# Shaping a minibinder to a leucine-rich repeat surface

A tyrosine stands out from a short helix on the target, with a proline and a second tyrosine close by. Around this cluster lie strands and loops rich in asparagine and aspartate. The target is a disease resistance R13L4/SHOC-2-like LRR domain-containing protein from Flavobacteriales, possibly just one domain of it. Every structure and binding outcome here is computed rather than measured.

Target sequence: MNLFRKTEFSSLTEASKSPKNCRKLILTFYDQNLKDQGEIFSKFINLEVLEMQADPSIYYLDDFEFPAEIGRLKKIKKISFLNFPLKIIPEWIFDLESLEYLTIRGNDIETIPDSISRLEKLKTLRIENCPLNKIPNTLNQMKSLQILGFSDTKITDLSWNLFPCNLKEINFSGSGKYQKEDLEYLKTKMVNTIIYP

Starting binder, 79 residues: MYEFDNFYGVLKQVKDDKEVLIFRDKKGKMISFIVFDLKKDNPRLKRYYYPDSDISPEDDEEQQELGEKIFEKLKKEKQ

Co-folded model of the target and the binder:
């Protein structure tokens, strides 16, 4: 059955039966802390896509952490953190040297650390529905970056020199903390970029 | 329980200072939720995602407005 092996899973239990076949995990997490699950995740050496969502029951826990071993999975190209109580982007994210797509939505992230520039292949960065209030100066160093999603955030500073010159799209929808004049000026400096207000 | 045309909301106390409002469609399927933590400024509506699912319902504004009203009430009760 080599031509039709299952490569996408929505359960760690099922994926763990054939971990080297697992290329895509779509997981919903319940009131079970994952910090001790590092050994299980480390077996998915061919994982390319990891999409993770928190059920509301995650908020019943006093603490919640992802296992840092996920950062050793060097083939991950896409990772998503949906609805978790994360205040800080886990540092092991910046070890994912193949990462092309990072989505953090519905979390408690207030800042993006300078380490974001270590993601040299990142094409899409979405930090949305989060209390994100500023963009790090190192973002403009990210030459592969094409799409920025900052919808429903608290960003106020739209200085054009914060953004890399190759951007195709920036989304600020629902992020009305900035001045309208600053947005219009940004459009004049980034003429090849579609900017959603 | 909070009733709307296309969905309903149920508020559940999780801890002394933390509550969760869960929105469900009329078939009981979870569509979104809000976490109320009185140590934070504003509650935010969180979409619940399903593989193969469509875009979230257009009723987000009603859900968010209810959340804001509940949050203000909870803040007054805890002060």
């Amino acid at each position: 059955m080599n031509l039709f092996r299952k490569t996408e899973f929505s359960s760690l239990t099922e994926a763990s039966k054939s971990p080297k076949n697992c290329r895509k995990l779509i997981l919903t997490f319940y009131d079970q802390n994952l910090k001790d699950q590092g050994e299980i995740f480390s077996k998915f050496i061919n994982l390319e896509v990891l999409e993770m969502q928190a059920d509301p029951s995650i908020y019943y826990l006093d603490d919640f952490e992802f296992p840092a071993e996920i950062g050793r999975l060097k083939k991950i190209k896409k990772i998503s953190f949906l609805n978790f109580p994360l205040k800080i982007i886990p540092e092991w994210i910046f070890d994912l040297e193949s990462l092309e797509y990072l989505t953090i939505r519905g979390n408690d992230i207030e800042t993006i650390p300078d380490s974001i520039s270590r993601l040299e292949k990142l094409k899409t960065l979405r930090i949305e529905n989060c209390p994100l209030n500023k963009i790090p100066n190192t973002l403009n160093q990210m030459k592969s970056l094409q799409i920025l999603g900052f919808s429903d955030t608290k960003i106020t500073d739209l200085s054009w020199n914060l953004f890399p010159c190759n951007l195709k799209e920036i989304n600020f929808s629902g992020s009305g903390k900035y001045q309208k004049e600053d947005l219009e000026y940004l459009k004049t400096k980034m003429v090849n970029t579609i900017i959603y207000p | 329980m909070y009733e709307f045309d296309n969905f309903y909301g149920v508020l559940k106390q999780v801890k002394d200072d933390k509550e969760v409002l869960i929105f469900r469609d009329k078939k009981g399927k979870m569509i979104s939720f809000i976490v109320f933590d009185l140590k934070k400024d504003n509650p935010r509506l969180k979409r619940y995602y399903y593989p193969d699912s469509d875009i979230s319902p257009e009723d987000d504004e009603e859900q968010q407005e209810l959340g804001e009203k509940i949050f203000e009430k909870l803040k007054k009760e805890k002060q």

At the start, binder Phe33 rests against target Pro56, Tyr59 and Asn83. Binder Ile22 and Met30 also meet Pro56, Val35 meets Tyr59, and Lys12 and Val14 meet Tyr60. Salt bridges join binder Lys15 to target Asp62 and binder Arg44 to target Asp108.

Each trial alters the current lead, the best design so far, and is compared with it. Substitutions always refer to the binder.

## Trial 1: Lys18Tyr

The binder bearing Lys18Tyr is predicted to stick to the target far worse than the current lead. Lys18, in the second strand, only grazes target Tyr59, and with tyrosine there the binder cannot be placed reliably. A rigid ring may fit poorly where a flexible chain is tolerated.

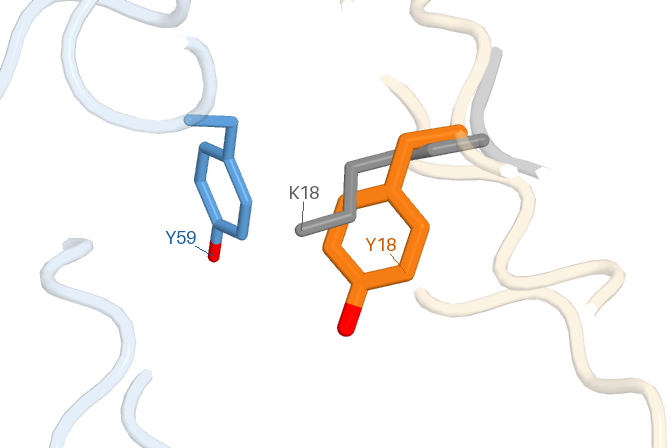
Lys18Tyr beside target Tyr59, with the old side chain gray, the new one orange and target residues blue. The close-ups each come from a single predicted structure, whose polar contacts are dashed; the text follows the consensus of the predictions, so the two can differ.

## Trial 2: Phe33Trp and Tyr49Arg

For Phe33Trp with Tyr49Arg, the computed verdict is detrimental. Tryptophan keeps the third-strand phenylalanine's contacts with target Pro56, Tyr59 and Asn83. Loop residue 49 goes from brushing target Leu82 and Asn83 to hydrogen bonding with Asn83 through its own backbone. These contacts do not explain the loss, and either substitution could be responsible.

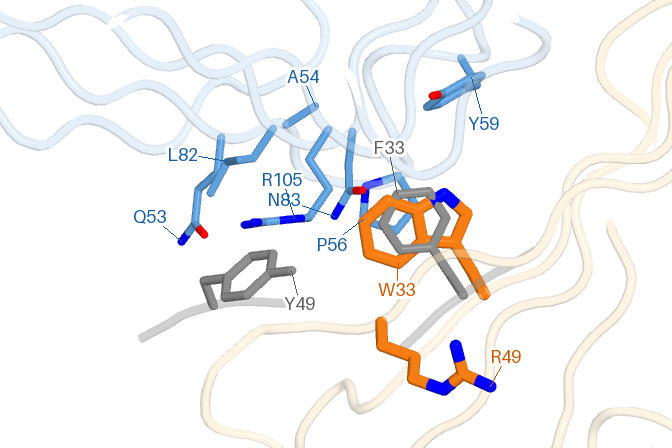
Phe33Trp and Tyr49Arg near target Pro56, Tyr59, Leu82 and Asn83.

## Trial 3: Val35Met

Here Val35Met lowers predicted binding. Both side chains reach target Tyr59 from the third strand. Valine's compact, branched shape suits strands, so the longer methionine perhaps adds flexibility without gaining a partner.

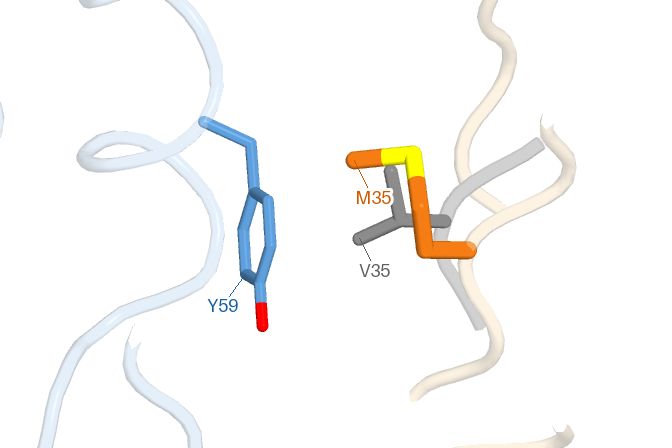
Val35Met next to target Tyr59.

## Trial 4: Lys15Glu and Leu45Arg

What Lys15Glu with Leu45Arg does, in the model, is sharply reduce binding. Position 15, in the first strand, trades its salt bridge with target Asp62 for a negative charge beside that same aspartate. Loop position 45 has no lasting contact either way. Repulsion is the likely cause, although the pair is not separated.

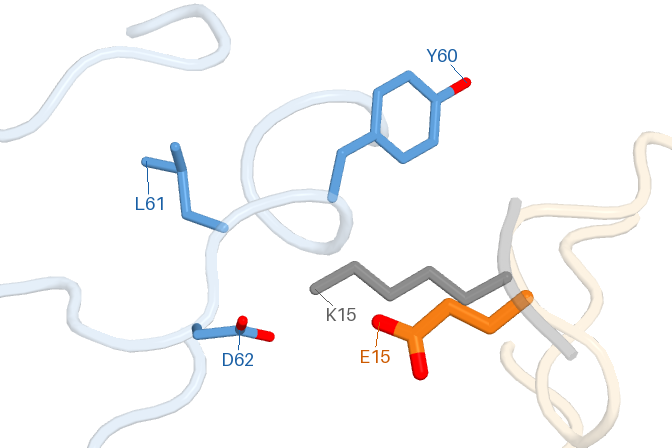
Lys15Glu near target Tyr60, Leu61 and Asp62.

## Trial 5: Leu45Ile and Tyr48Gly

With Leu45Ile and Tyr48Gly, expected binding goes down. Position 45 still finds no regular partner. In the same loop, Tyr48 skims target Asn83, while glycine skims Asn83 and Asn129. Glycine may loosen the loop, and binder Lys39 now sits near the similarly charged target Lys87, but neither is an established cause.

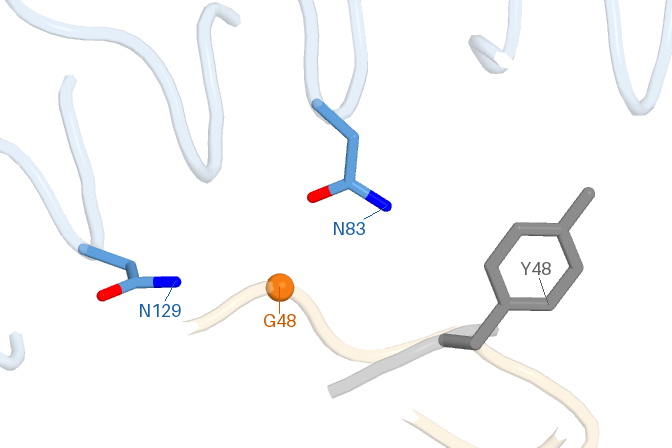
Tyr48Gly near target Asn83 and Asn129, with the old binder laid onto the new pose.

## Trial 6: Phe33Tyr and Pro51Met

The binder bearing Phe33Tyr and Pro51Met is predicted to hold the target less well than the current lead. Tyr33 keeps target Pro56 and Asn83 and hydrogen bonds to the Ala54 backbone, but loses Tyr59. Loop position 51, previously unengaged, meets target Gln53 and Leu82 and forms a backbone hydrogen bond to Gln53. Losing the aromatic pairing, or proline's rigidity, may outweigh these additions.

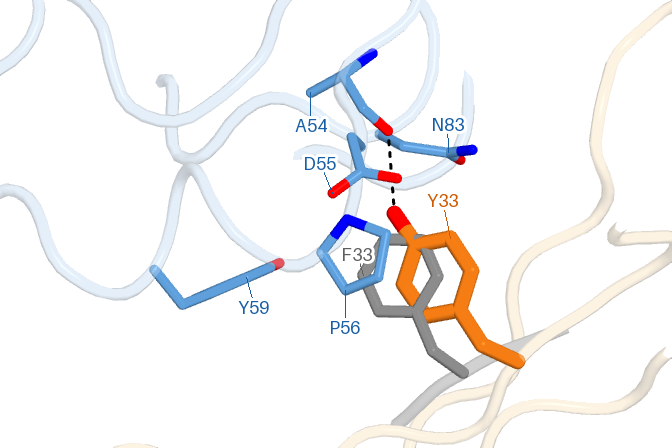
Phe33Tyr among target Ala54, Pro56, Tyr59 and Asn83.

## Trial 7: Lys18Arg and Arg47His

For Lys18Arg with Arg47His, the computed verdict is beneficial. Where lysine only grazed target Tyr59, Arg18 lies against it and hydrogen bonds to the backbone of Tyr59 and Leu61. Arginine's flat, branched tip carries several donors, which suits neighbouring carbonyls. Loop position 47, previously without a partner, gains a backbone hydrogen bond to target Asn83. Either change may contribute, and both are carried forward.

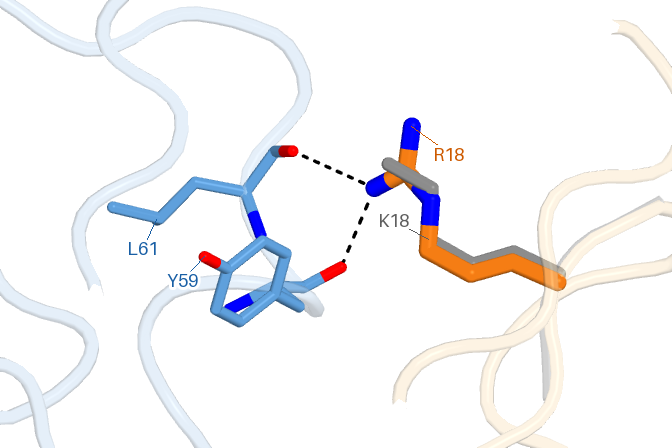
Lys18Arg beside target Tyr59 and Leu61.

## Trial 8: Tyr48Arg

Here Tyr48Arg lowers predicted binding. In the current lead, Tyr48 now lies against target Gln53, Asp55 and Pro56 and hydrogen bonds to Asp55. Arginine instead reaches Tyr59, Asn83, Gly106 and Asn107 and forms a salt bridge with Asp108. The binder repositions, losing its Lys40 bridge to Asp108 and the hold of Arg44 and Leu45 on target Asn129. The new contacts seem to come at the expense of existing ones.

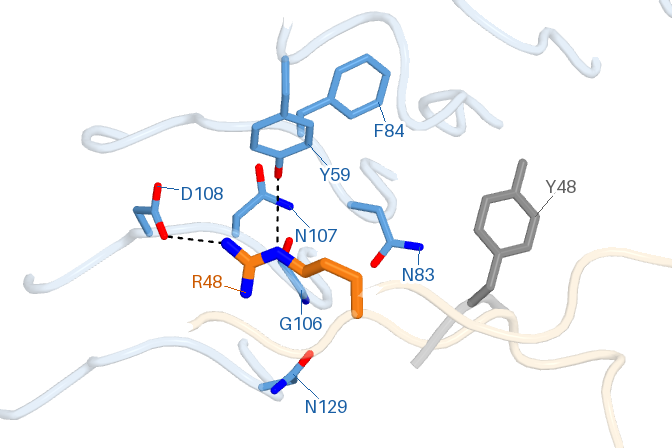
Tyr48Arg near target Tyr59, Asn83, Gly106 and Asp108, with the old binder laid onto the new pose.

## Trial 9: Phe33Asn

What Phe33Asn does, in the model, is greatly reduce binding. The ring's contacts with target Pro56, Tyr59 and Asn83 shrink to a faint touch on Pro56. Binder Arg18 also loses its bond to target Leu61. A small polar amide probably cannot cover this largely nonpolar patch.

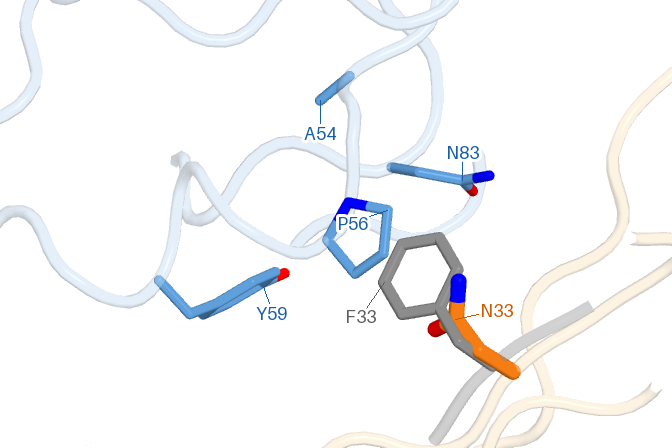
Phe33Asn among target Ala54, Pro56, Tyr59 and Asn83.

## Trial 10: Arg18Val and Leu45Thr

With Arg18Val and Leu45Thr, expected binding goes down steeply. Valine, short and without side-chain donors, loses arginine's hold on target Tyr59 and Leu61. Thr45 lacks the backbone hydrogen bond that Leu45 now makes to target Asn129, and the binder settles differently. The result fits a useful role for Arg18 without isolating it.

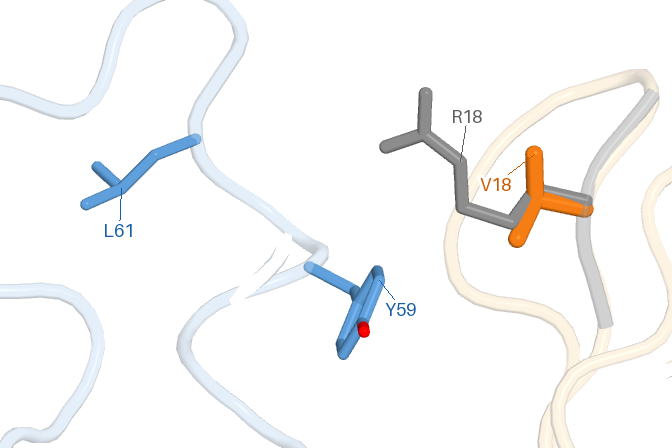
Arg18Val beside target Tyr59 and Leu61.

## Trial 11: Phe33Leu

The binder bearing Phe33Leu is predicted to stick far worse than the current lead. Phenylalanine spans target Pro56, Tyr59 and Asn83, whereas leucine yields no trustworthy binding arrangement. Hydrophobicity alone appears insufficient, suggesting that the ring's size and flat shape matter.

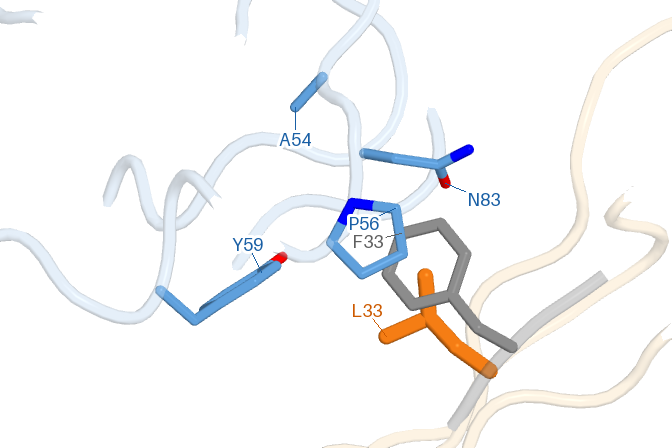
Phe33Leu near target Ala54, Pro56, Tyr59 and Asn83.

## Trial 12: Val14Tyr

For Val14Tyr, the computed verdict is beneficial. From the first strand, valine reaches only target Tyr60, while tyrosine reaches Pro56, Tyr59 and Tyr60. Aromatic faces sit well against proline and other aromatics, so broader coverage of this cluster plausibly explains the gain. Tyr14 joins the current lead.

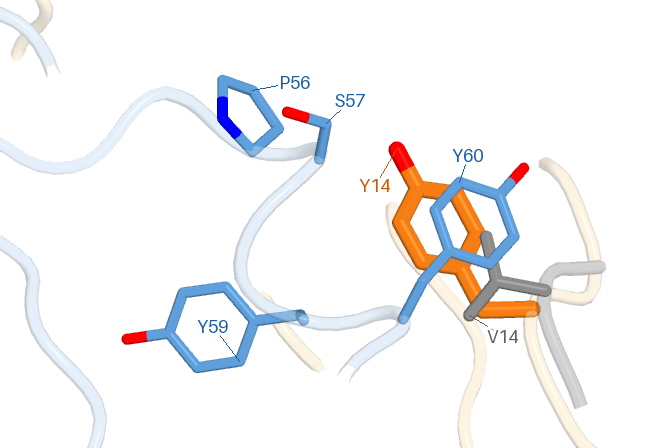
Val14Tyr against target Pro56, Tyr59 and Tyr60.

## Trial 13: Tyr14Leu and Lys46Leu

Here Tyr14Leu with Lys46Leu lowers predicted binding substantially. Leu14, like the original valine, meets only target Tyr60. In the loop, Leu46 gives up lysine's contact with target Asn83 and its hydrogen bond to the Gly106 backbone. The binder moves, and its Lys15 and Arg18 lose backbone partners on the target helix. Both substitutions may share the blame.

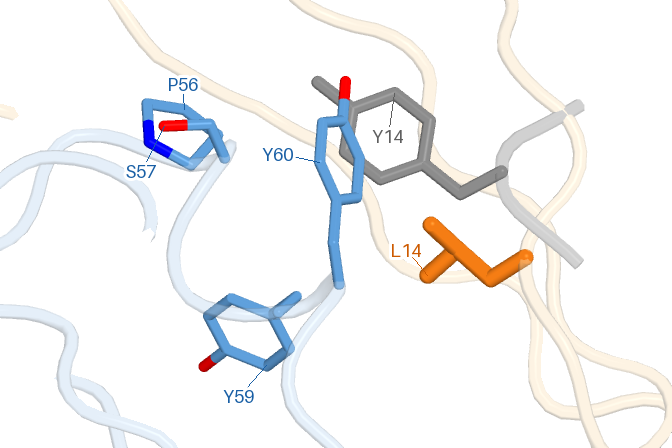
Tyr14Leu near target Pro56, Tyr59 and Tyr60.

## Trial 14: Lys46Leu and Tyr48Arg

What Lys46Leu with Tyr48Arg does, in the model, is strongly reduce binding. Leu46 loses target Asn83 and Gly106 and only brushes Asp108. Arg48 again abandons Asp55 and Pro56 for the Asp108 region, and the repositioned binder loses its Lys40 salt bridge. The drop exceeds that for Tyr48Arg alone, suggesting that lysine suits the polar surroundings of position 46 better than leucine.

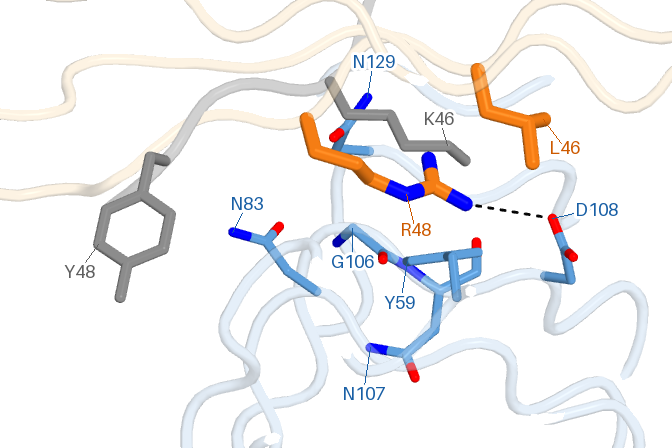
Tyr48Arg and Lys46Leu near target Asn83, Gly106 and Asp108, with the old binder laid onto the new pose.

## Trial 15: Lys15Val and Tyr48His

With Lys15Val and Tyr48His, expected binding falls a long way. Valine forfeits lysine's salt bridge to target Asp62, along with its packing and hydrogen bond at Tyr60. Histidine exchanges tyrosine's hold on target Asp55 and Pro56 for glancing contacts with Thr28, Gln53 and Asn83. Both replacements may be too short, though their effects cannot be separated.

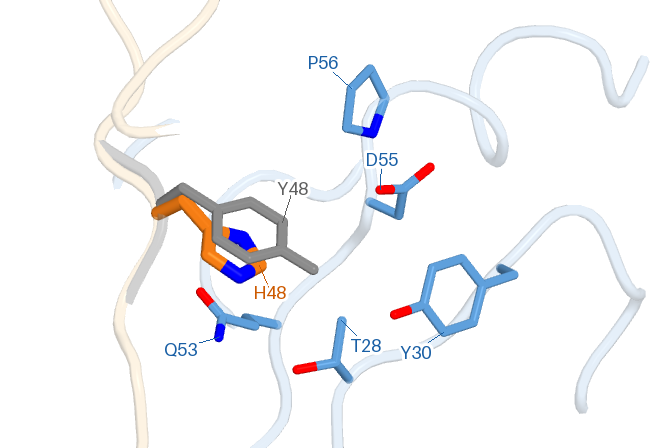
Tyr48His near target Thr28, Gln53, Asp55 and Pro56.

## Trial 16: Gln64Arg

The binder bearing Gln64Arg is predicted to stick less well than the current lead. Neither residue at this helix position keeps contact with the target. Yet the binder shifts, separating its Lys40 from target Asp108 and its Arg44 from Asn129 and Pro131. Local contacts do not explain this distant effect.

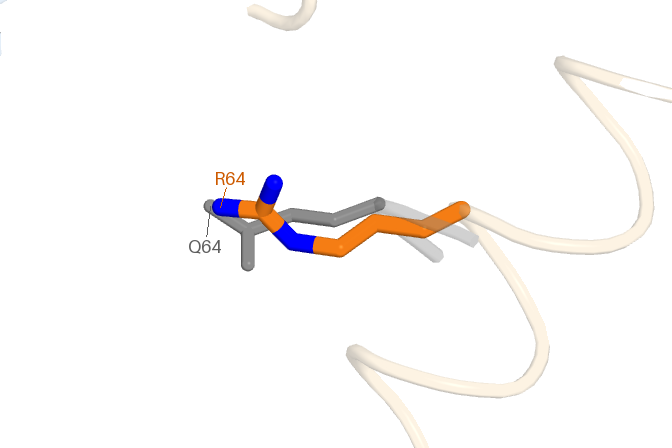
Gln64Arg, with no target residue close enough to draw.

## The resulting design

The best design carries Val14Tyr, Lys18Arg and Arg47His. It is predicted to bind far better than the starting binder, with a confidently modelled interface.

Final sequence: MYEFDNFYGVLKQYKDDREVLIFRDKKGKMISFIVFDLKKDNPRLKHYYYPDSDISPEDDEEQQELGEKIFEKLKKEKQ

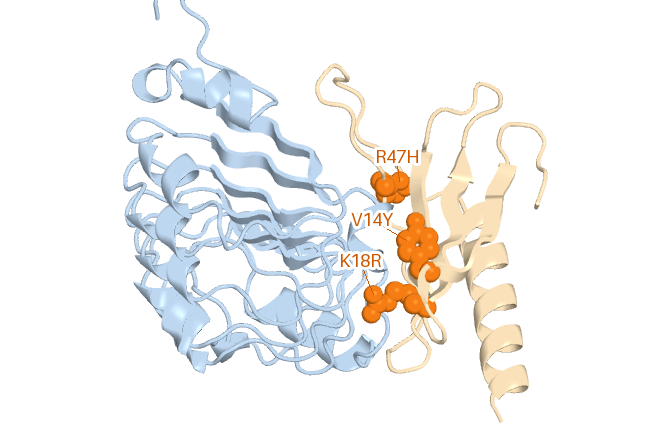
The final complex, with the target pale blue, the binder pale orange and the side chains that differ from the start as orange spheres.

## What this target wants

The predictions favor aromatic coverage of target Pro56, Tyr59 and Tyr60, supplied by binder Tyr14 and Phe33 and supported by compact Val35. Beside this cluster they favor long, positive side chains: binder Lys15 for target Asp62, and Arg18 for the backbone of Tyr59 and Leu61.

In the binder's loop, the favored arrangement pairs Lys40 and Arg44 with target Asp108, Lys46 with Gly106, and Tyr48 with Asp55 and Pro56. Backbone hydrogen bonds from binder positions 45, 47 and 49 reach target Asn129, Asn83 and Gln53, respectively.

The predictions argue against a negative charge facing target Asp62, nonaromatic residues at binder position 33, tyrosine at 18 and arginine at 48. They also caution against judging a substitution by the contacts it adds, since these can displace others that hold the binder in place.